The binder, an antibody Fv, covers a mostly helical surface of its target, a DivIVA domain-containing protein from Actinomycetes. Acidic side chains lie there among arginines and nonpolar patches. All structures and outcomes described here come from computed predictions of the interface, with no affinity measured.

Target sequence: MSTGEDLATRKIPRSSTGYDRVEVDAFLARAAANLDGRGAMTSTEVRNTRFSTTSGLLGRGYQVQAVDALLDDLEQELRFRGR

Starting design: VH: QVQLTESGPGLVAPSQSLSITCTVSGFSLSLLAVHWVRQPPGKGLEWLVVILISGSTAYNSALKSRLSISKDNSKSQVFLKMNSLQTDDTAMYYCARMGKVDYWGQGTTLTVSS VL: DIELTQSPATLSVTPGDSVSLSCRASQSVDDFLHWYQQKSHESPRLLIKYASSLVSGIPSRFSGSGSGTDFTLSINSVETEDFGMYFCQQGWTARSTFGGGTKLEIK

Structure prediction before any mutation:
Amino acid sequence: MSTGEDLATRKIPRSSTGYDRVEVDAFLARAAANLDGRGAMTSTEVRNTRFSTTSGLLGRGYQVQAVDALLDDLEQELRFRGR
Amino acid sequence: QVQLTESGPGLVAPSQSLSITCTVSGFSLSLLAVHWVRQPPGKGLEWLVVILISGSTAYNSALKSRLSISKDNSKSQVFLKMNSLQTDDTAMYYCARMGKVDYWGQGTTLTVSS
Amino acid sequence: DIELTQSPATLSVTPGDSVSLSCRASQSVDDFLHWYQQKSHESPRLLIKYASSLVSGIPSRFSGSGSGTDFTLSINSVETEDFGMYFCQQGWTARSTFGGGTKLEIK
């Protein structure tokens, strides 16, 4: 089971104020491709990634803490792979 | 909210094996690196093992021959096994996610005694 | 495995004192050094991530500094709720390690 496929089927907690879901989804799609051997994403790039935050209707963004944890674990995975 | 919960046997005889389970709720286990950490009574924290999001593992070098870790993403469970238990393996065992954001279980006590 | 050496093993202080706790790594861990607090009968709690970044909700009297091999946790004006154990942990390698801990106790 590919880590890239796991990222594509992920569940991430939502928040009325949180990270912009369009930005996060786009990043994770690219991360999934990279973990499947496509692309050049590095652990440094993940560490430096920033997302816009949003407020408004319930469920518009991803919970900040959940995305931060995911980015941290993705970074660790990439470092484990030497990237 | 993300929660990690340990469950284990409590009391085990020397030379037997430990099997403990960490159940993750509130977040996909496939997106978390999960660590096991133990703490003997009155002592410090000892890191045991990690299973990364890909399923790759790294083990405490001193304990590697006795440890194994696996997970089932569909059940949201991480499994720790430790063989050849001795009395000095008596400790609180925690599963945790560590780094920028930490999530710790409440721990499960293992007592190794005759 | 990367060894983390914490010193001193015990600090006995009066509330209001300011203290510094040391963590030294056997090889460079860049800034992948984190500080945890553990009070009696509780799970550890993250205080400082990446050597110097204060975790949200942790009082500003806690601060961290250092990189590479030498790291310091500082507590300005210790409060009664601060007594307990403090551990450093490196996340530089997948095979992580903890320091031996510093006990902060009331004099």

Numbering runs sequentially along each chain, without an antibody numbering scheme. Each step alters the running best and is compared with it.

## Step 1: Heavy 52

What happens with heavy L52P, in CDR-H2? The predicted loss is large. Heavy L52 rests against target Q76 and F80, whereas the proline variant cannot be placed reliably on the target. Proline reaches less far and constrains the backbone, so it may both weaken this contact and distort the loop. The starting design remains the running best.

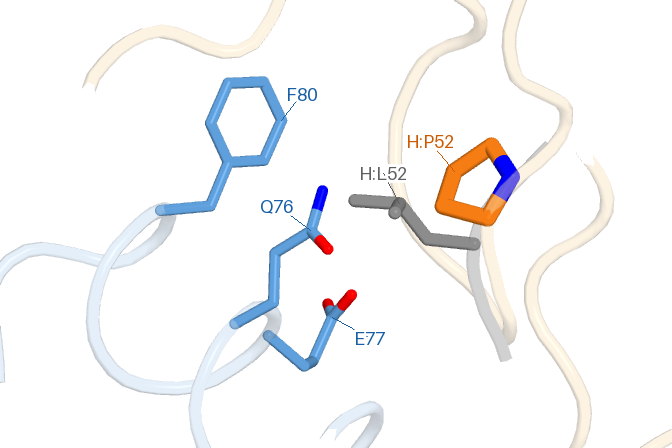
Heavy L52P beside target Q76, E77 and F80, with the old side chain gray, the new one orange and target residues blue. Throughout, dashed lines are the polar contacts of just the one model drawn; a bond that most other predictions lack is treated as absent in the text.

## Step 2: Heavy 53 and 99

How does the design respond to heavy I53N with heavy G99D? The pair is predicted to destabilize the complex severely, leaving no dependable pose. Heavy I53 lies against target T3, L74 and E77, and heavy G99 grazes target D72. Asparagine gives up nonpolar surface, while aspartate could bring like charges together. Either might be responsible, and both are dropped.

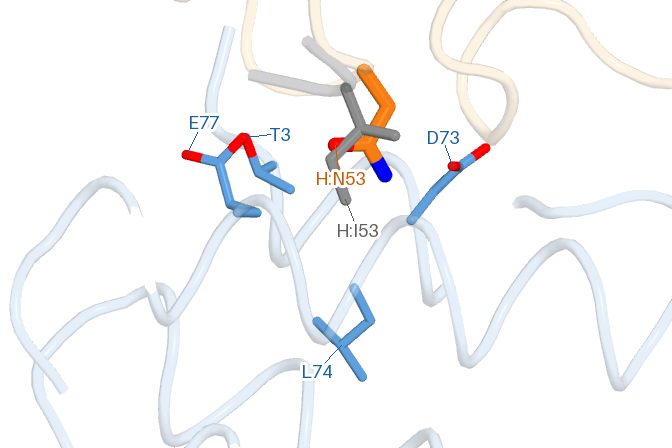
Heavy I53N, laid onto the earlier design's pose, near target T3, D73, L74 and E77.

## Step 3: Heavy 98

What does heavy M98L do in CDR-H3? It brings a predicted gain. Both methionine and leucine only brush target D72, but nearby heavy K100 and V101 now meet target D68. The benefit may therefore be indirect, with the branched leucine settling the loop differently. Heavy L98 joins the running best.

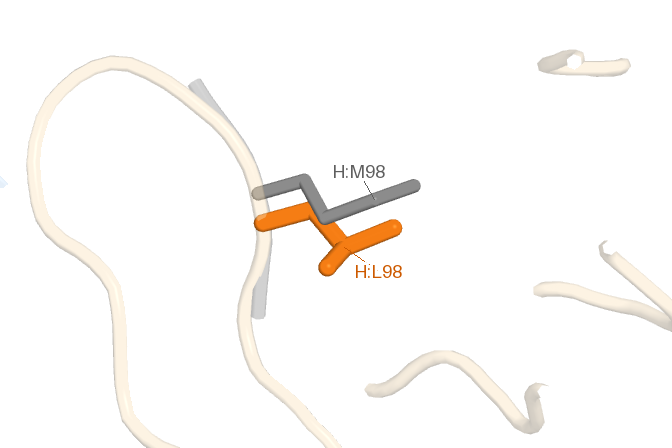
Heavy M98L, with no target residue close enough to be drawn.

## Step 4: Heavy 32

What follows from heavy L32I, in CDR-H1? The predicted effect is neutral. The two side chains are similar in size and nonpolar character, and each makes only glancing contact with target D73. Moving the branch point seems to matter little, and the running best keeps leucine.

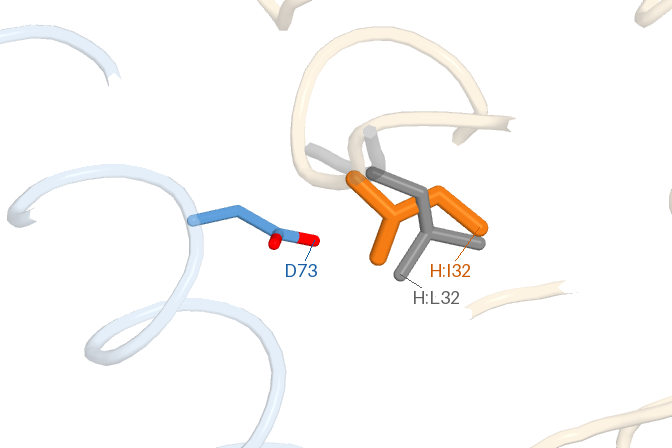
Heavy L32I near target D73.

## Step 5: Heavy 27 and 100

How do heavy F27W and heavy K100R fare together? Their predicted effect is negative. At heavy 27, tryptophan retains phenylalanine's contacts with target P13, A66 and L70 but loses I12. At heavy 100, arginine adds a salt bridge and a backbone hydrogen bond to target D72. Meanwhile, light F32 trades target R47 for E75. Added polar contacts do not guarantee a predicted gain, though the cost cannot be assigned to either substitution. Neither is kept.

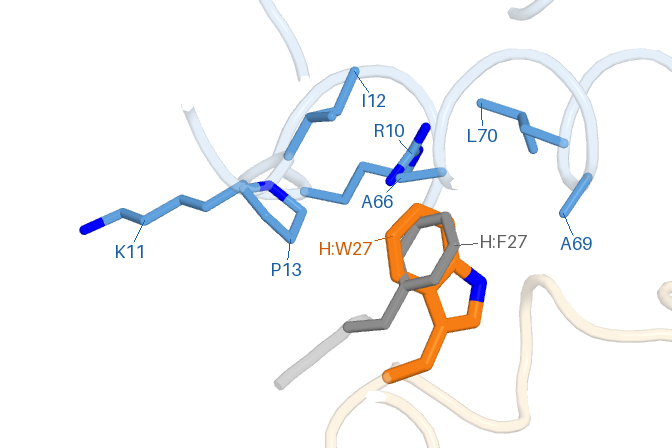
Heavy F27W among target residues including I12, P13, A66 and L70.

## Step 6: Light 31

What is the effect of light D31Q, in CDR-L1? Predicted stability is essentially unchanged. Aspartate forms a salt bridge with target R47, while glutamine finds no lasting partner, and light F32 picks up target E75. The bridge appears dispensable, perhaps because water competes well for these charges. Light D31 stays.

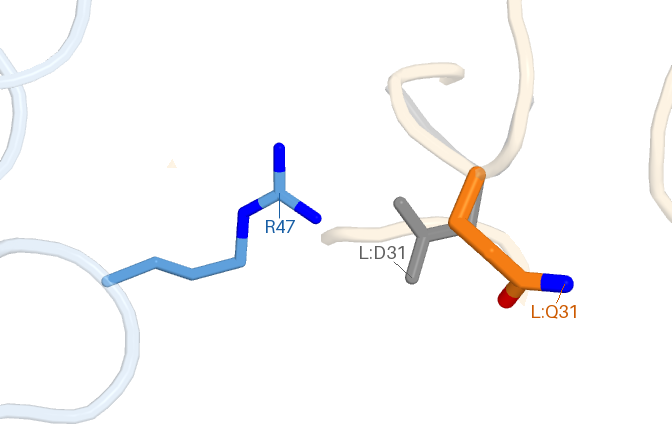
Light D31Q beside target R47.

## Step 7: Heavy 27, 31 and 32

What comes of combining heavy F27L, L31I and L32F? The result is a predicted loss. Heavy 27 lets go of target I12 and L70, keeping P13 and A66. Heavy 31 loses target L7 and I12, keeping R10 and L70. Phenylalanine at heavy 32 still only skims target D73. Thinner nonpolar contact, with nothing to replace it, is a plausible cause, and all three are discarded.

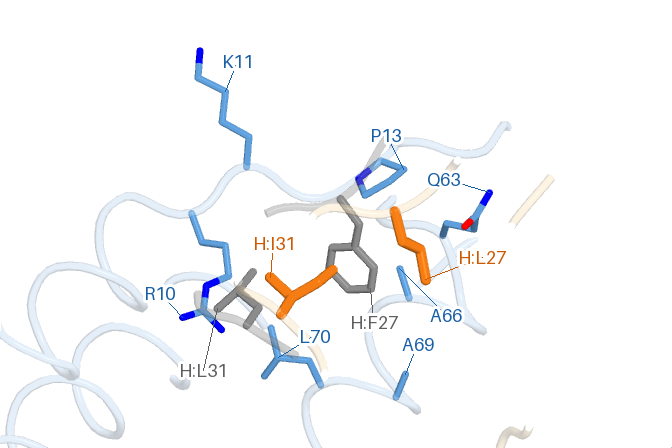
Heavy L31I and F27L near target R10, P13, A66 and L70.

## Step 8: Heavy 30 and 54

How does the complex respond to heavy S30L and S54F? The substitutions are predicted to destabilize it. Heavy S30 hydrogen-bonds to the backbone of target D6, whereas leucine merely grazes target R10. Heavy S54 hydrogen-bonds to target E77 through both side chain and backbone. Phenylalanine touches target T3, L35 and E77 but forms neither bond. Heavy L31 and S56 also lose target L7 and F80, respectively. The added bulk seems a poor exchange for polar contacts, and the serines remain.

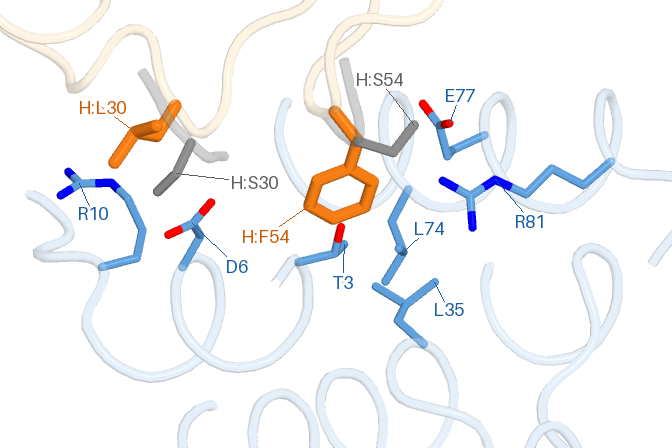
Heavy S54F and S30L near target T3, D6, R10, L35 and E77.

## Step 9: Heavy 32, light 32 and 96

What happens when heavy L32A accompanies light F32Y and S96F? The predicted effect is positive. Light Y32 gives up target R47, stays against R79 and adds a hydrogen bond to E75. Light F96 reaches target Q76, where serine had no stable contact. Heavy 32 remains marginal to target D73.

Heavy H35 and the heavy L98 backbone now hydrogen-bond to target Q76, and heavy K100 to the target D68 backbone, while CDR-H1 sheds some contacts. A closer fit around target Q76 may explain the gain, but the credit is shared. All three substitutions enter the running best.

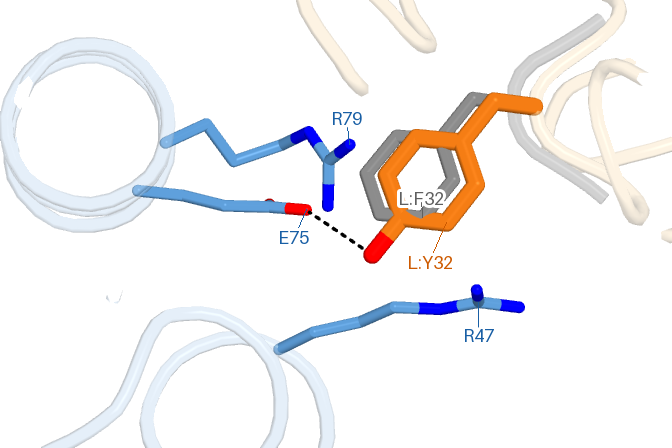
Light F32Y near target R47, E75 and R79, with the old binder laid onto the new pose.

## Step 10: Heavy 33, light 32 and 96

What do heavy A33S, light Y32F and light F96S do together? They give a predicted loss. Heavy S33 preserves alanine's contact and backbone hydrogen bond with target D73. The light reversions, however, remove the hydrogen bond to target E75 and the contact with Q76. This suggests that the light pair is useful, although heavy A33S could contribute to the loss. The running best is unchanged.

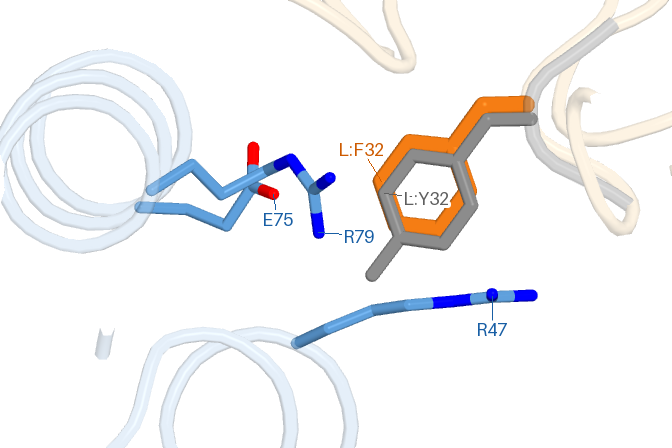
Light Y32F beside target R47, E75 and R79.

## Step 11: Heavy 28

Where does heavy S28D leave the design? The prediction hardly moves. Neither serine nor aspartate holds a persistent target contact in this pose, so the new charge probably faces solvent. Heavy S28 is retained.

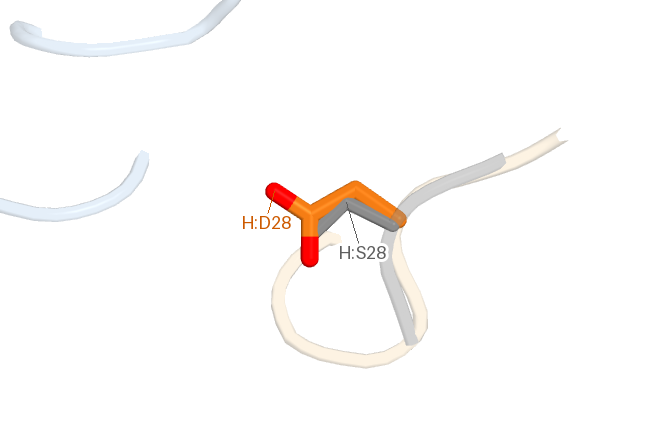
Heavy S28D, with no target residue near enough to appear.

## Step 12: Heavy 54 and 97

What results from heavy S54N with heavy R97Y? The predicted effect is strongly negative, and the variant's placement is uncertain. In the running best, heavy S54 hydrogen-bonds to target E77, and heavy R97 forms a salt bridge with target D73 while lying near the like-charged target R10. Asparagine or the bulky tyrosine ring may fit these acidic sites poorly, but their effects cannot be separated. Both are set aside.

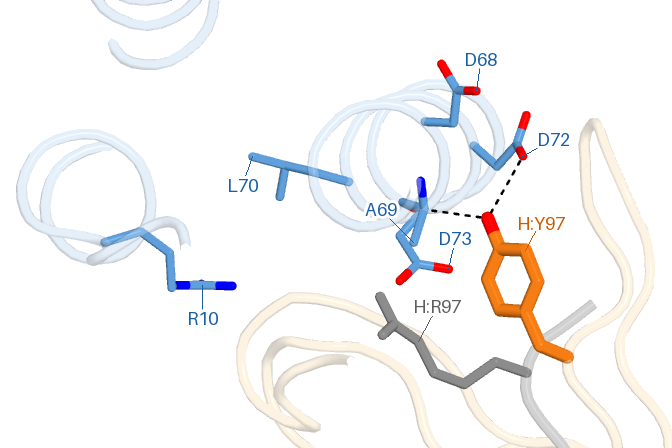
Heavy R97Y near target R10, A69, D72 and D73.

## Step 13: Heavy 97

And heavy R97H alone? There is no clear predicted gain or loss. Histidine replaces the salt bridge to target D73 with a hydrogen bond, bonds to the target A69 backbone and touches A69 and D72. The like-charge pairing with target R10 disappears, as do contacts from heavy A33 to target D73 and heavy I53 to target L74. These changes may offset each other, and the salt bridge appears replaceable. Arginine stays in the running best.

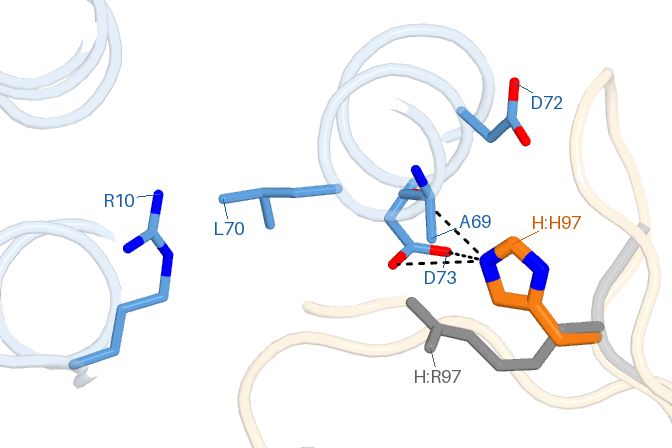
Heavy R97H among target R10, A69, L70, D72 and D73.

## Step 14: Heavy 52 and 101

How do heavy L52D and V101N affect the complex? A large loss is predicted, with no trustworthy pose. Heavy L52 covers target Q76 and F80, while heavy V101 touches target D68 and hydrogen-bonds through its backbone to D72. Aspartate probably suits target F80 poorly and may repel nearby E77. That agrees with the sensitivity seen in step 1, though heavy V101N may also matter. Neither is carried forward.

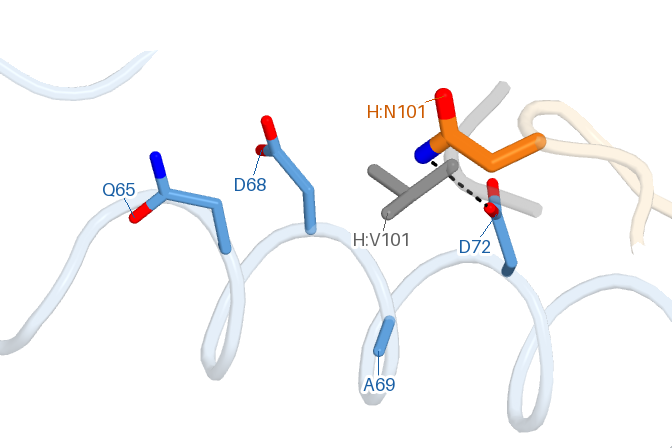
Heavy V101N near target Q65, D68, A69 and D72.

## Step 15: Heavy 31 and light 92

What changes with heavy L31S and light W92K? Together they are predicted to stabilize the complex. Heavy L31 lies against target D6, L7 and R10, whereas serine hydrogen-bonds to R10 through its side chain and backbone. Light K92 loses tryptophan's packing against target R79 but preserves the backbone hydrogen bond, and light Y32 gains a hydrogen bond to R79. Polar partners may suit these two arginines, although neither substitution is tested alone. Both join the running best.

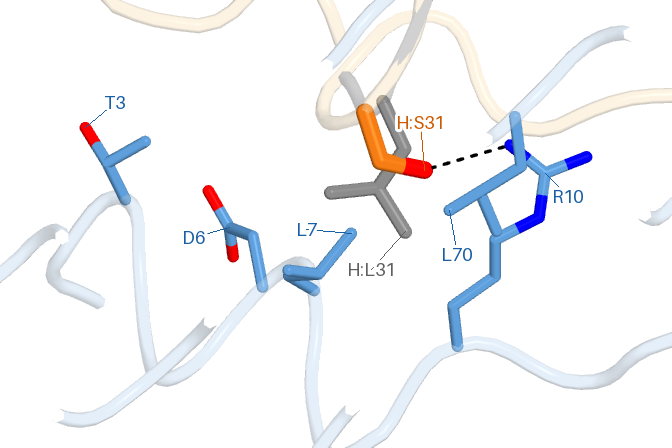
Heavy L31S near target T3, D6, L7, R10 and L70.

## Step 16: Heavy 31, 32 and 102

What follows from heavy S31L, A32L and D102S? The complex suffers a large predicted loss. Heavy L31 exchanges the hydrogen bonds to target R10 for packing against L7, R10 and L70. Heavy 32 still just brushes target D73, and heavy 102 has no lasting target contact in either form.

Heavy F27 regains target P13 and A66, but the hydrogen bonds from heavy H35 and L98 to target Q76, and from heavy K100 to target D68, vanish. The binder may be shifting back toward its earlier seating. All three substitutions are rejected.

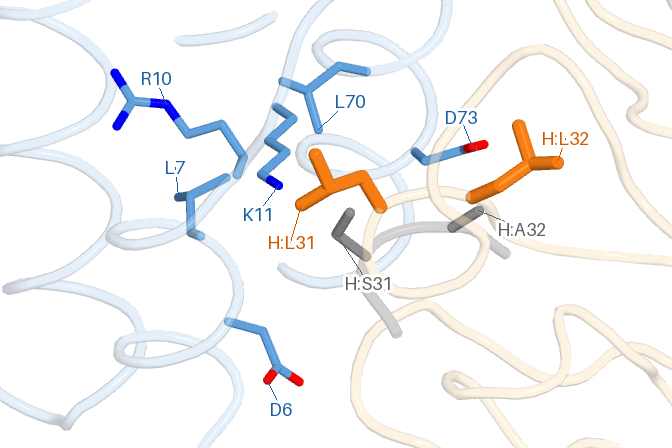
Heavy S31L and A32L near target L7, R10, L70 and D73.

## Step 17: Heavy 53 and 99

How does heavy I53F with heavy G99Q turn out? It is predicted to destabilize the complex greatly. Phenylalanine keeps isoleucine's contacts with target T3, D73 and E77 and adds L35 and L74. Glutamine presses against target D72, which glycine only skirts. Yet heavy A33 loses its packing against target D73, and heavy K100 its hydrogen bond to target D68. The larger residues may crowd the interface, and neither is adopted.

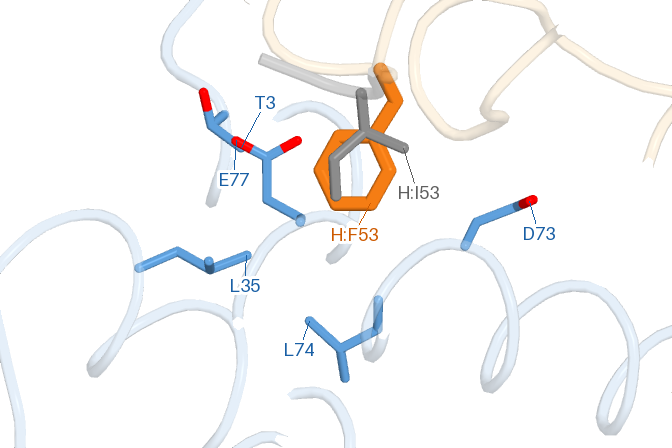
Heavy I53F among target T3, L35, D73, L74 and E77.

## Step 18: Heavy 52, 56 and 58

What do heavy L52G, S56P and A58M produce? Their predicted effect is sharply negative. All three original residues touch target F80. Proline maintains that contact, but glycine and methionine make only faint ones, and glycine also loses target Q76. Heavy V50 now reaches target F80, while heavy K100 loses its hydrogen bond to target D68. Disrupted packing around target F80 is a likely contributor, and the running best stands.

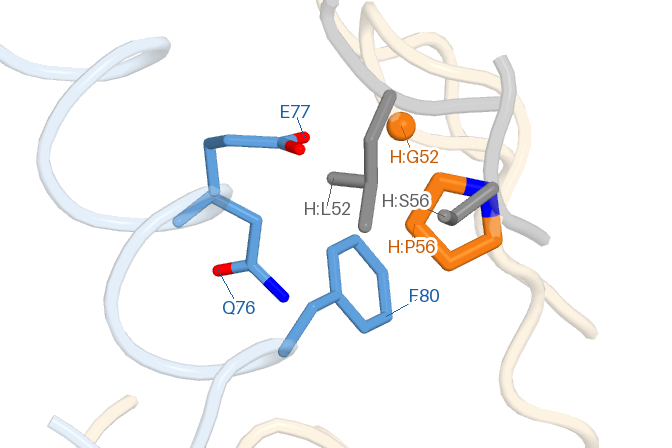
Heavy L52G and S56P beside target Q76, E77 and F80.

## What the target favors

The best design overall comes from step 15. It carries heavy L31S, L32A and M98L with light F32Y, W92K and S96F, giving a large predicted gain over the start and a confidently modelled interface.

Final design: VH: QVQLTESGPGLVAPSQSLSITCTVSGFSLSSAAVHWVRQPPGKGLEWLVVILISGSTAYNSALKSRLSISKDNSKSQVFLKMNSLQTDDTAMYYCARLGKVDYWGQGTTLTVSS VL: DIELTQSPATLSVTPGDSVSLSCRASQSVDDYLHWYQQKSHESPRLLIKYASSLVSGIPSRFSGSGSGTDFTLSINSVETEDFGMYFCQQGKTARFTFGGGTKLEIK

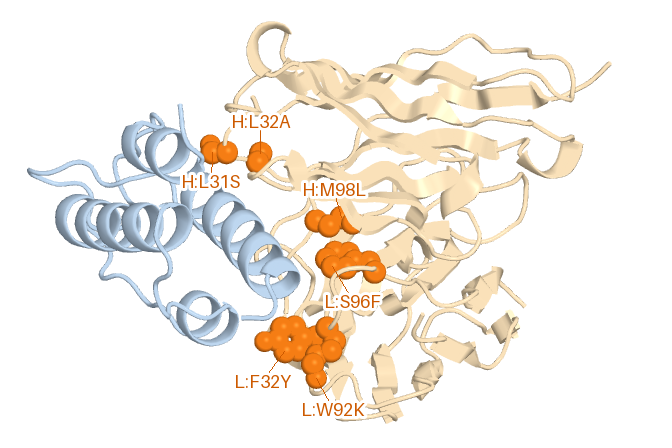
The final complex, with the target pale blue, the binder pale orange and side chains that differ from the start shown as orange spheres.

The predictions favor nonpolar cover for target Q76 and F80. Heavy L52 touches both, light F96 meets Q76, and heavy S56, heavy A58 and light A94 surround F80. Heavy H35 and the heavy L98 backbone supply hydrogen bonds to target Q76.

The charged target residues appear to favor well-placed polar partners: heavy S31 for R10, heavy S54 for E77, heavy K100 for D72, and light Y32 and the light 92 backbone for R79. Target D73 accepts arginine or histidine at heavy 97, alongside the heavy A33 backbone. Heavy 28 and light 31 tolerate the substitutions tried.

The predictions argue most directly against proline at heavy 52. With less certainty, since the substitutions come in groups, they also disfavor aspartate or glycine there, larger residues at heavy 54, and replacing heavy I53 and G99 together. Across these designs, the predictions favor side chains that preserve the hydrogen bonds to target R10, Q76 and E77 over those that simply add bulk.